User: How can a nanobody cover a site that mixes bulky nonpolar side chains with polar ones, shielding the former from water while leaving the latter with hydrogen-bond partners? The target is a VOC family protein from Rhodospirillales.

Target sequence: MALTQKVSTHLWFDDGAEEAARFYTSLLPNSRIESVLQFDRAKNLYGVVFILAGQEYRALNAGPMFKLNQAVSLWVKCDDQAEIDRIWDAILKNGGKEQACGWVQDKWGLCWQVIPTALEKMLGGPDEAARNRVLQAVWGMIKLDIAKLEDAYRGAAA

Starting nanobody: EVQLVESGGGLVQPGGSLTLSCAASGFTYDDYVDAWYRQAPGKKRELVAGIDSSGTTKYMDSVKGRFTISRDNAKNSVYLQMNSLRAEDTAVYYCARFPLDLRLGIPGPASWGQGTLVTVSS

Co-folded model of the target and the binder:
Amino acid sequence: MALTQKVSTHLWFDDGAEEAARFYTSLLPNSRIESVLQFDRAKNLYGVVFILAGQEYRALNAGPMFKLNQAVSLWVKCDDQAEIDRIWDAILKNGGKEQACGWVQDKWGLCWQVIPTALEKMLGGPDEAARNRVLQAVWGMIKLDIAKLEDAYRGAAA
Amino acid sequence: EVQLVESGGGLVQPGGSLTLSCAASGFTYDDYVDAWYRQAPGKKRELVAGIDSSGTTKYMDSVKGRFTISRDNAKNSVYLQMNSLRAEDTAVYYCARFPLDLRLGIPGPASWGQGTLVTVSS
Repeated sequence: MALTQKVSTHLWFDDGAEEAARFYTSLLPNSRIESVLQFDRAKNLYGVVFILAGQEYRALNAGPMFKLNQAVSLWVKCDDQAEIDRIWDAILKNGGKEQACGWVQDKWGLCWQVIPTALEKMLGGPDEAARNRVLQAVWGMIKLDIAKLEDAYRGAAA
Repeated sequence: EVQLVESGGGLVQPGGSLTLSCAASGFTYDDYVDAWYRQAPGKKRELVAGIDSSGTTKYMDSVKGRFTISRDNAKNSVYLQMNSLRAEDTAVYYCARFPLDLRLGIPGPASWGQGTLVTVSS
């Protein structure tokens, strides 16, 4: 029923597609490797089908012709600071690179936006001044800090 | 391709002044933030000052009153005027520019310069 999705995301990897899929599925609930399909073992050409947070993805391990970049990112809705810290730190420990404003790039080039669900509520509310303070707090951060965002929303002095 | 090029770093005595410049090219999004970050050896990179598309500025507490960020739209450049420099201001300074995410207000991915070294020592 809801198991049949017409669209899934296909990602091109230079190398390490299975390693990447196992890393991603270890970070988020409702995630698993479905299959690994060998196309040419001598050329290290293979595909991975995996579920990430309940959605199907496909990774192709096919060499350096195309590279993942900032034009595509995974938006992760985090419930609390512990979840933000866990995901952020795991990506960095596994060879990732910090960007700014909640963005981090993993070692395979895939971009992640590690974003608290509370932030969407703050930015979507009717109080324009509070939204502006929160936005300014966001652009001053690398990893997002929920307590500081909440302080900005309430108008606490910087 | 977006490029940011910093200049103006160097060696300066405590109490001295420097002006850092960042020239941007290849950035076509109309709404953006320009910011200066710094990173001292063994420390995390931190925001020093920023300016958004409305001209609103933000400064870290330790530089307020000493540093001024400004923007020259005609030259597509952003500047950091640093006055009353202290030894603790020694760091590599990076400029960054990032678009705003208009749907949720979250900025898009940053473009970074390669950095310019500022050394404050007597």

Reply: All structures and outcomes here are computed predictions, not measurements. Numbering runs sequentially along each chain, without an antibody scheme.

At the start, binder Val33, Lys58 and Phe98 gather around target Trp139. In the binder's CDR3 loop, Ile106 rests against target Trp75, Ile115 and Leu119, while Pro107 makes a backbone hydrogen bond to target Trp103.

User: What does Asp52→Leu do in CDR2?

Reply: It ranks lower than the start. The aspartate grazes target Gln136, whereas leucine leans on target Trp139. The added nonpolar contact may not repay the loss of a polar group near the glutamine.

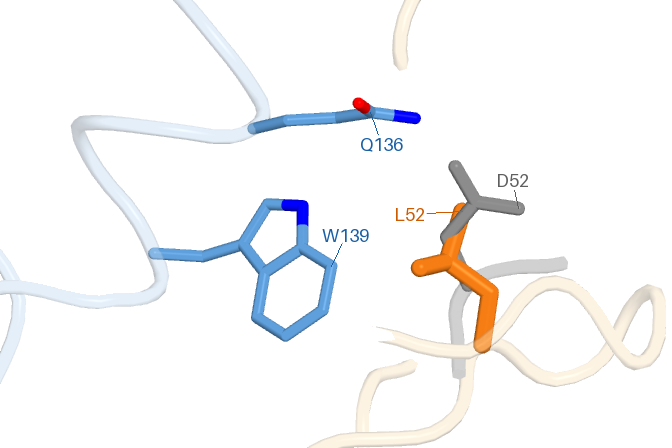
Asp52→Leu beside target Gln136 and Trp139, with the old side chain gray, the new one orange and target residues blue. Here and below, any dashes link polar atoms that lie close in one sampled model; the text follows the consensus of the predictions, so the two can differ.

User: And Val33→Tyr in CDR1?

Reply: The calculation disfavors it. Valine sits against target Trp139, but with tyrosine there is no reliable pose, perhaps because the ring needs too much room.

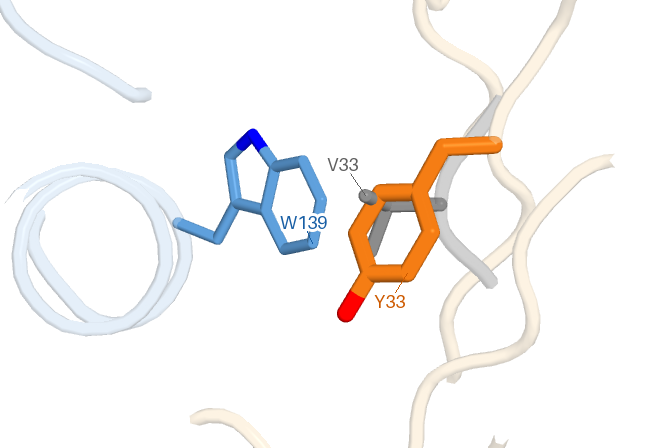
Val33→Tyr with target Trp139.

User: What about Gly50→Trp in CDR2?

Reply: The modelled interface deteriorates. Glycine hardly reaches target Trp139, while tryptophan contacts both it and Gln136. However, the pose shifts: binder Trp112 gains hydrogen bonds to the target backbone, but binder Lys58 and Pro107 lose packing. The bulk seems to push the nanobody out of position.

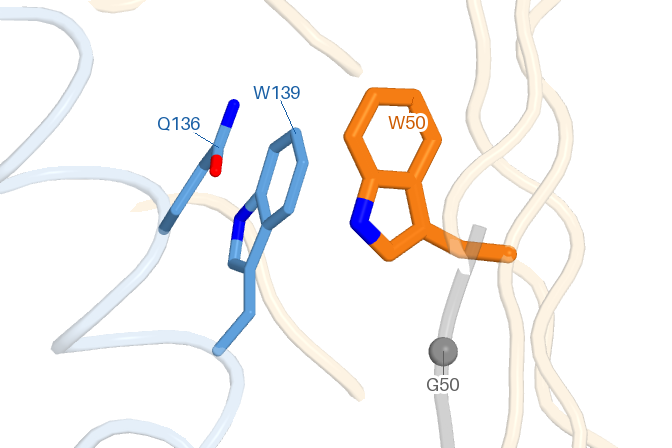
Gly50→Trp with target Gln136 and Trp139.

User: How does Asp34→Gly in CDR1 fare?

Reply: It is inferior by the score. Neither residue keeps in contact with the target, and binder Ala110 gains packing against target Gln99, so the contacts don't explain the decline.

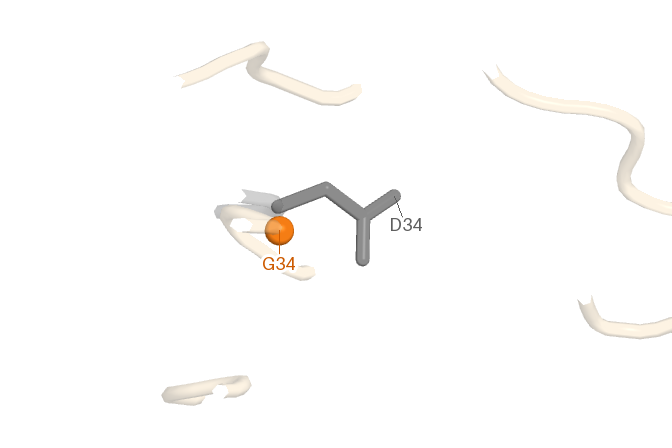
Asp34→Gly, with no target residue near enough to draw.

User: What happens with Val33→Asp?

Reply: It is predicted to bind far worse. Valine's contact with target Trp139 gives way to an uncertain pose. Together with the tyrosine result, this suggests a position suited to something compact and nonpolar.

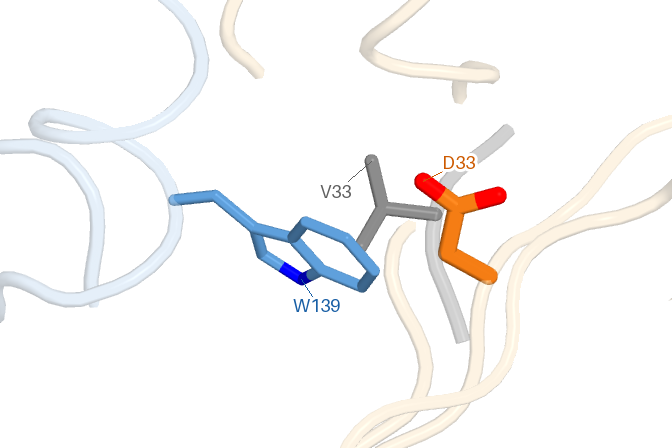
Val33→Asp with target Trp139.

User: And Lys58→Gln in CDR2?

Reply: This ranks higher and replaces the start as the working design. Like lysine, glutamine lies against target Trp139, but it also hydrogen-bonds to the backbone of target Gln136. Elsewhere, binder Asp52 gains a hydrogen bond to that same residue, and binder Phe98 and Leu100 reach target Ala100 and Leu135, respectively. A neutral amide plausibly suits this helix by covering the ring while pairing with the backbone.

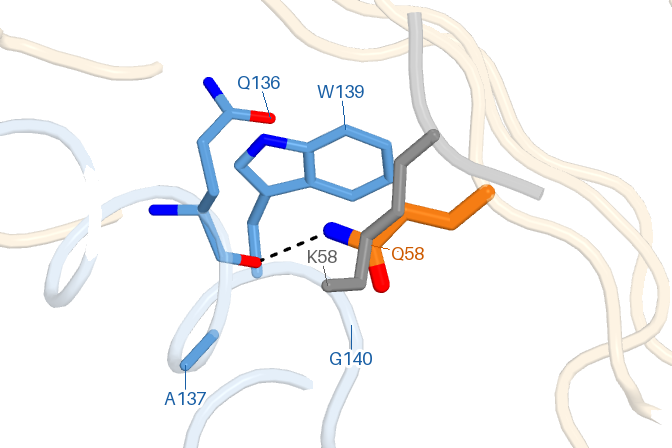
Lys58→Gln with target Gln136, Ala137, Trp139 and Gly140.

User: What does Leu100→Met do in CDR3?

Reply: The ranking is essentially unchanged, so leucine stays. Leucine contacts target Leu135 and Trp139, and methionine only Trp139. One nonpolar chain apparently stands in for the other in this setting.

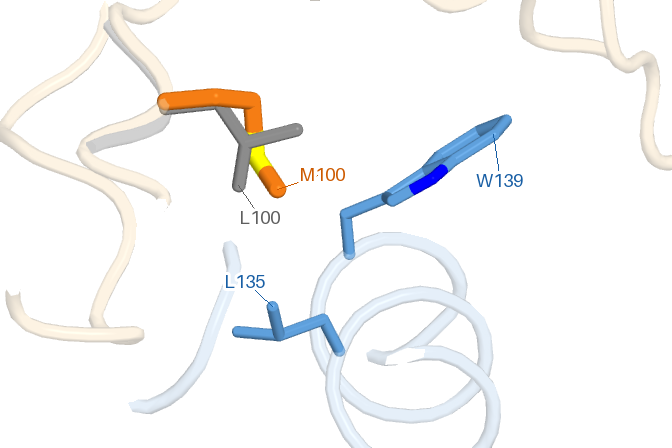
Leu100→Met with target Leu135 and Trp139.

User: How about Ile51→Phe in CDR2?

Reply: It ranks far lower. Both residues merely brush target Trp139, but the recently gained contacts of binder Asp52 and Phe98 vanish, and binder Lys44 approaches the likewise positive target Lys143. The larger ring may disturb the nanobody's own packing.

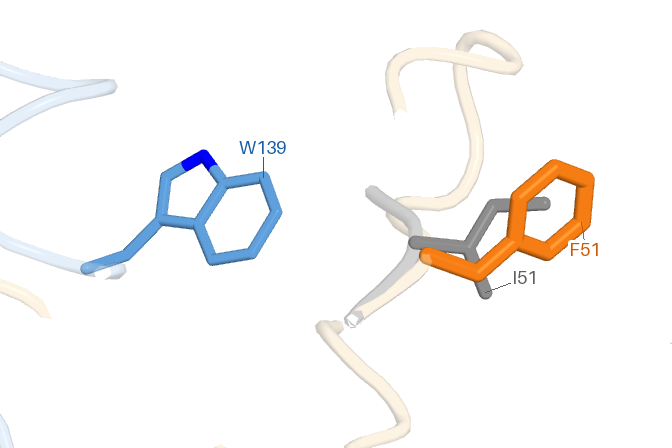
Ile51→Phe with target Trp139.

User: And Leu100→Lys?

Reply: The calculation strongly disfavors it. Lysine keeps the contact with target Trp139 but loses Leu135. Binder Asp52 loses its hydrogen bond and packing, and binder Lys44 again nears target Lys143. Since methionine is tolerated here, charge beside a nonpolar patch is the likely problem.

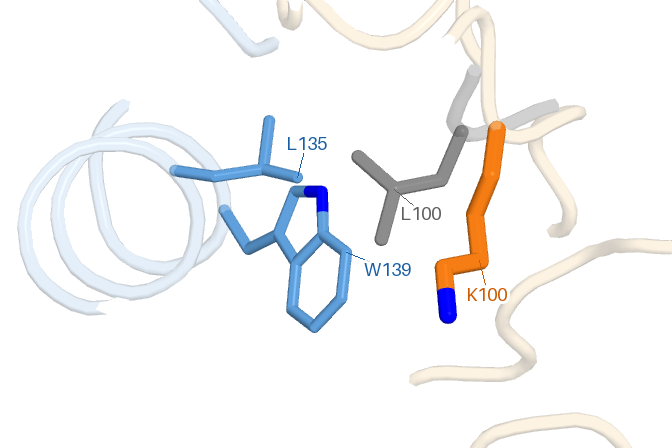
Leu100→Lys with target Leu135 and Trp139.

User: What comes of Ile106→Tyr in CDR3?

Reply: Predicted binding is worse. In the working design, isoleucine rests on target Trp75. Tyrosine adds target Ile115, Leu119 and Val138, plus a hydrogen bond to the backbone of target Cys101. Yet binder Asp52 and Phe98 lose contacts, so accommodating the ring may compromise the fit elsewhere.

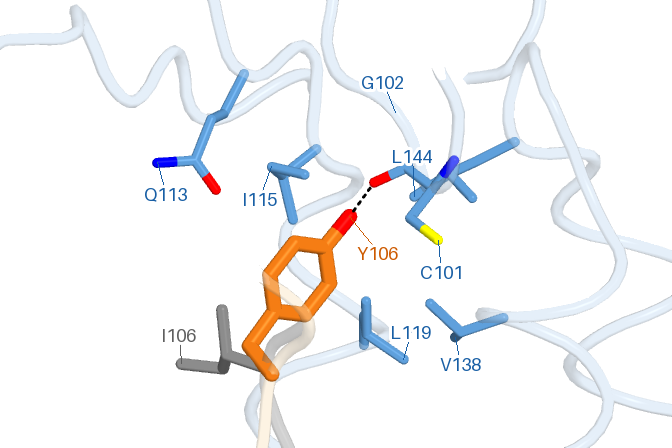
Ile106→Tyr among target residues including Cys101, Ile115, Leu119 and Val138.

User: And Pro109→Phe, in the same loop?

Reply: The modelled interface deteriorates sharply. Proline nestles against target Gln70 and Trp103, whereas phenylalanine only skims target Gln70 and Gln99. Binder Pro107 also comes away from target Cys101 and Val138. Proline's constrained backbone probably helps shape the loop.

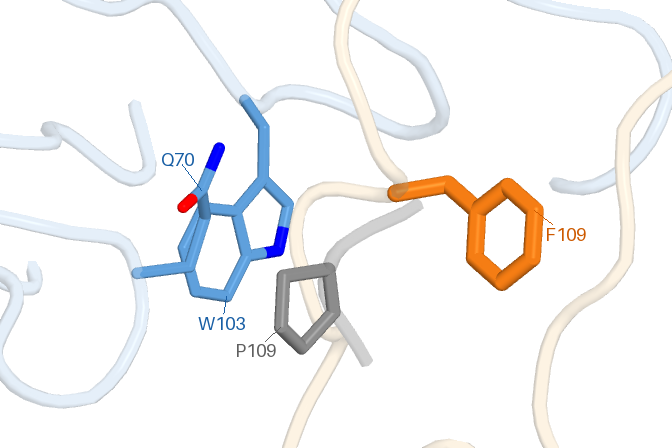
Pro109→Phe with target Gln70 and Trp103.

User: What about the neighboring mutation, Gly108→Ala?

Reply: It is far inferior by the score. Either residue has only marginal contact with target Trp103. Binder Tyr37 regains a hydrogen bond to the target backbone, but binder Asp52 and Pro107 lose packing against target Trp139 and Val138, respectively. The loop may need a conformation that glycine adopts more easily.

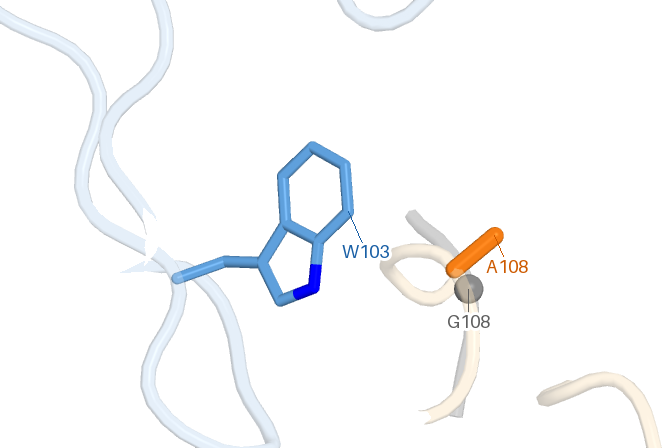
Gly108→Ala with target Trp103.

User: How does Leu102→Tyr in CDR3 fare?

Reply: It is predicted to bind better and joins Gln58 in the working design. Leucine meets only target Leu135. Tyrosine spans target Asn132, Leu135 and Gln136 and hydrogen-bonds to Trp139, so a ring with a polar tip appears to match this mixed surface. Binder Ile106 also reaches target Leu123, although binder Asp52 loses its hydrogen bond and binder Leu100 leaves target Leu135.

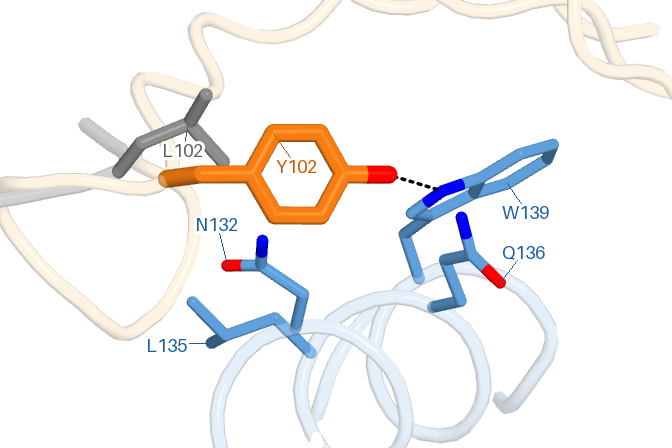
Leu102→Tyr with target Asn132, Leu135, Gln136 and Trp139.

User: And Thr57→Trp in CDR2?

Reply: This step ranks much lower. Threonine scarcely meets target Trp139, and tryptophan only grazes it and Gln136. Binder Tyr102 loses contact with target Gln136, while binder Lys44 nears target Lys143. The bulk seems to unsettle the interface without adding useful packing of its own.

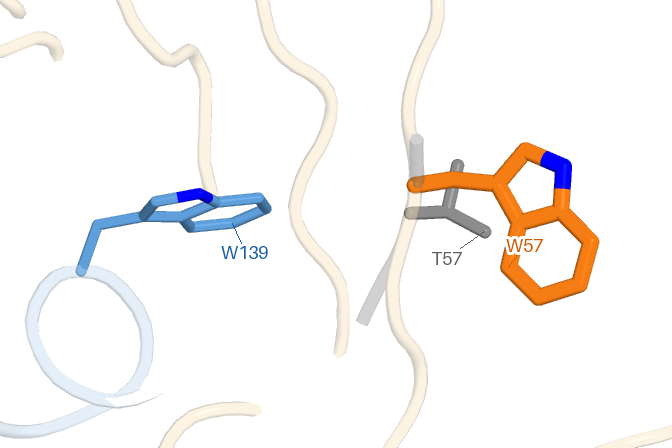
Thr57→Trp with target Trp139.

User: What does Leu100→Met do with Tyr102 present?

Reply: The calculation favors it, and it enters the working design. Leucine now contacts only target Trp139, while methionine reaches both Leu135 and Trp139. Binder Pro107 also gains contact with that tryptophan. The same mutation is neutral without binder Tyr102, which suggests that methionine's flexible chain fits better beside the new ring.

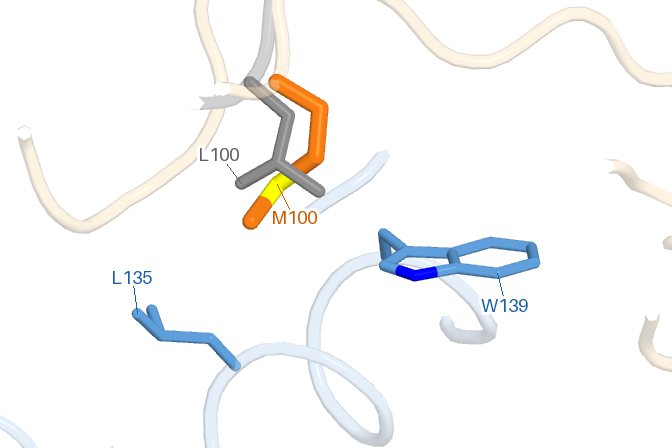
Leu100→Met with target Leu135 and Trp139.

User: Which design ranks highest overall?

Reply: The one carrying Lys58→Gln, Leu102→Tyr and Leu100→Met. It ranks far above the start, and its interface is predicted with confidence.

Final nanobody: EVQLVESGGGLVQPGGSLTLSCAASGFTYDDYVDAWYRQAPGKKRELVAGIDSSGTTQYMDSVKGRFTISRDNAKNSVYLQMNSLRAEDTAVYYCARFPMDYRLGIPGPASWGQGTLVTVSS

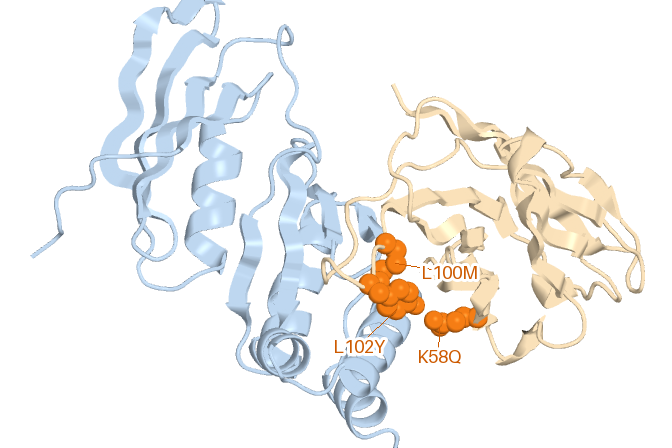
The final complex, with the target pale blue, the binder pale orange and side chains that differ from the start as orange spheres.

User: So what does this target want from a binder?

Reply: The predictions favor a close-fitting collar around target Trp139, including binder Val33, Asp52, Gln58, Phe98, Met100 and Tyr102. On the binder, they prefer a compact nonpolar residue at 33, aspartate over leucine at 52, a neutral amide at 58, a hydrogen-bonding aromatic at 102 and, alongside it, a flexible nonpolar chain at 100.

They also favor keeping the binder's Ile106, Pro107, Gly108 and Pro109, a stretch that covers the patch around target Trp75 and Trp103. They disfavor charge at binder positions 33 and 100, glycine at 34, and large rings at 33, 50, 51, 57, 106 and 109, even where a ring adds local contacts.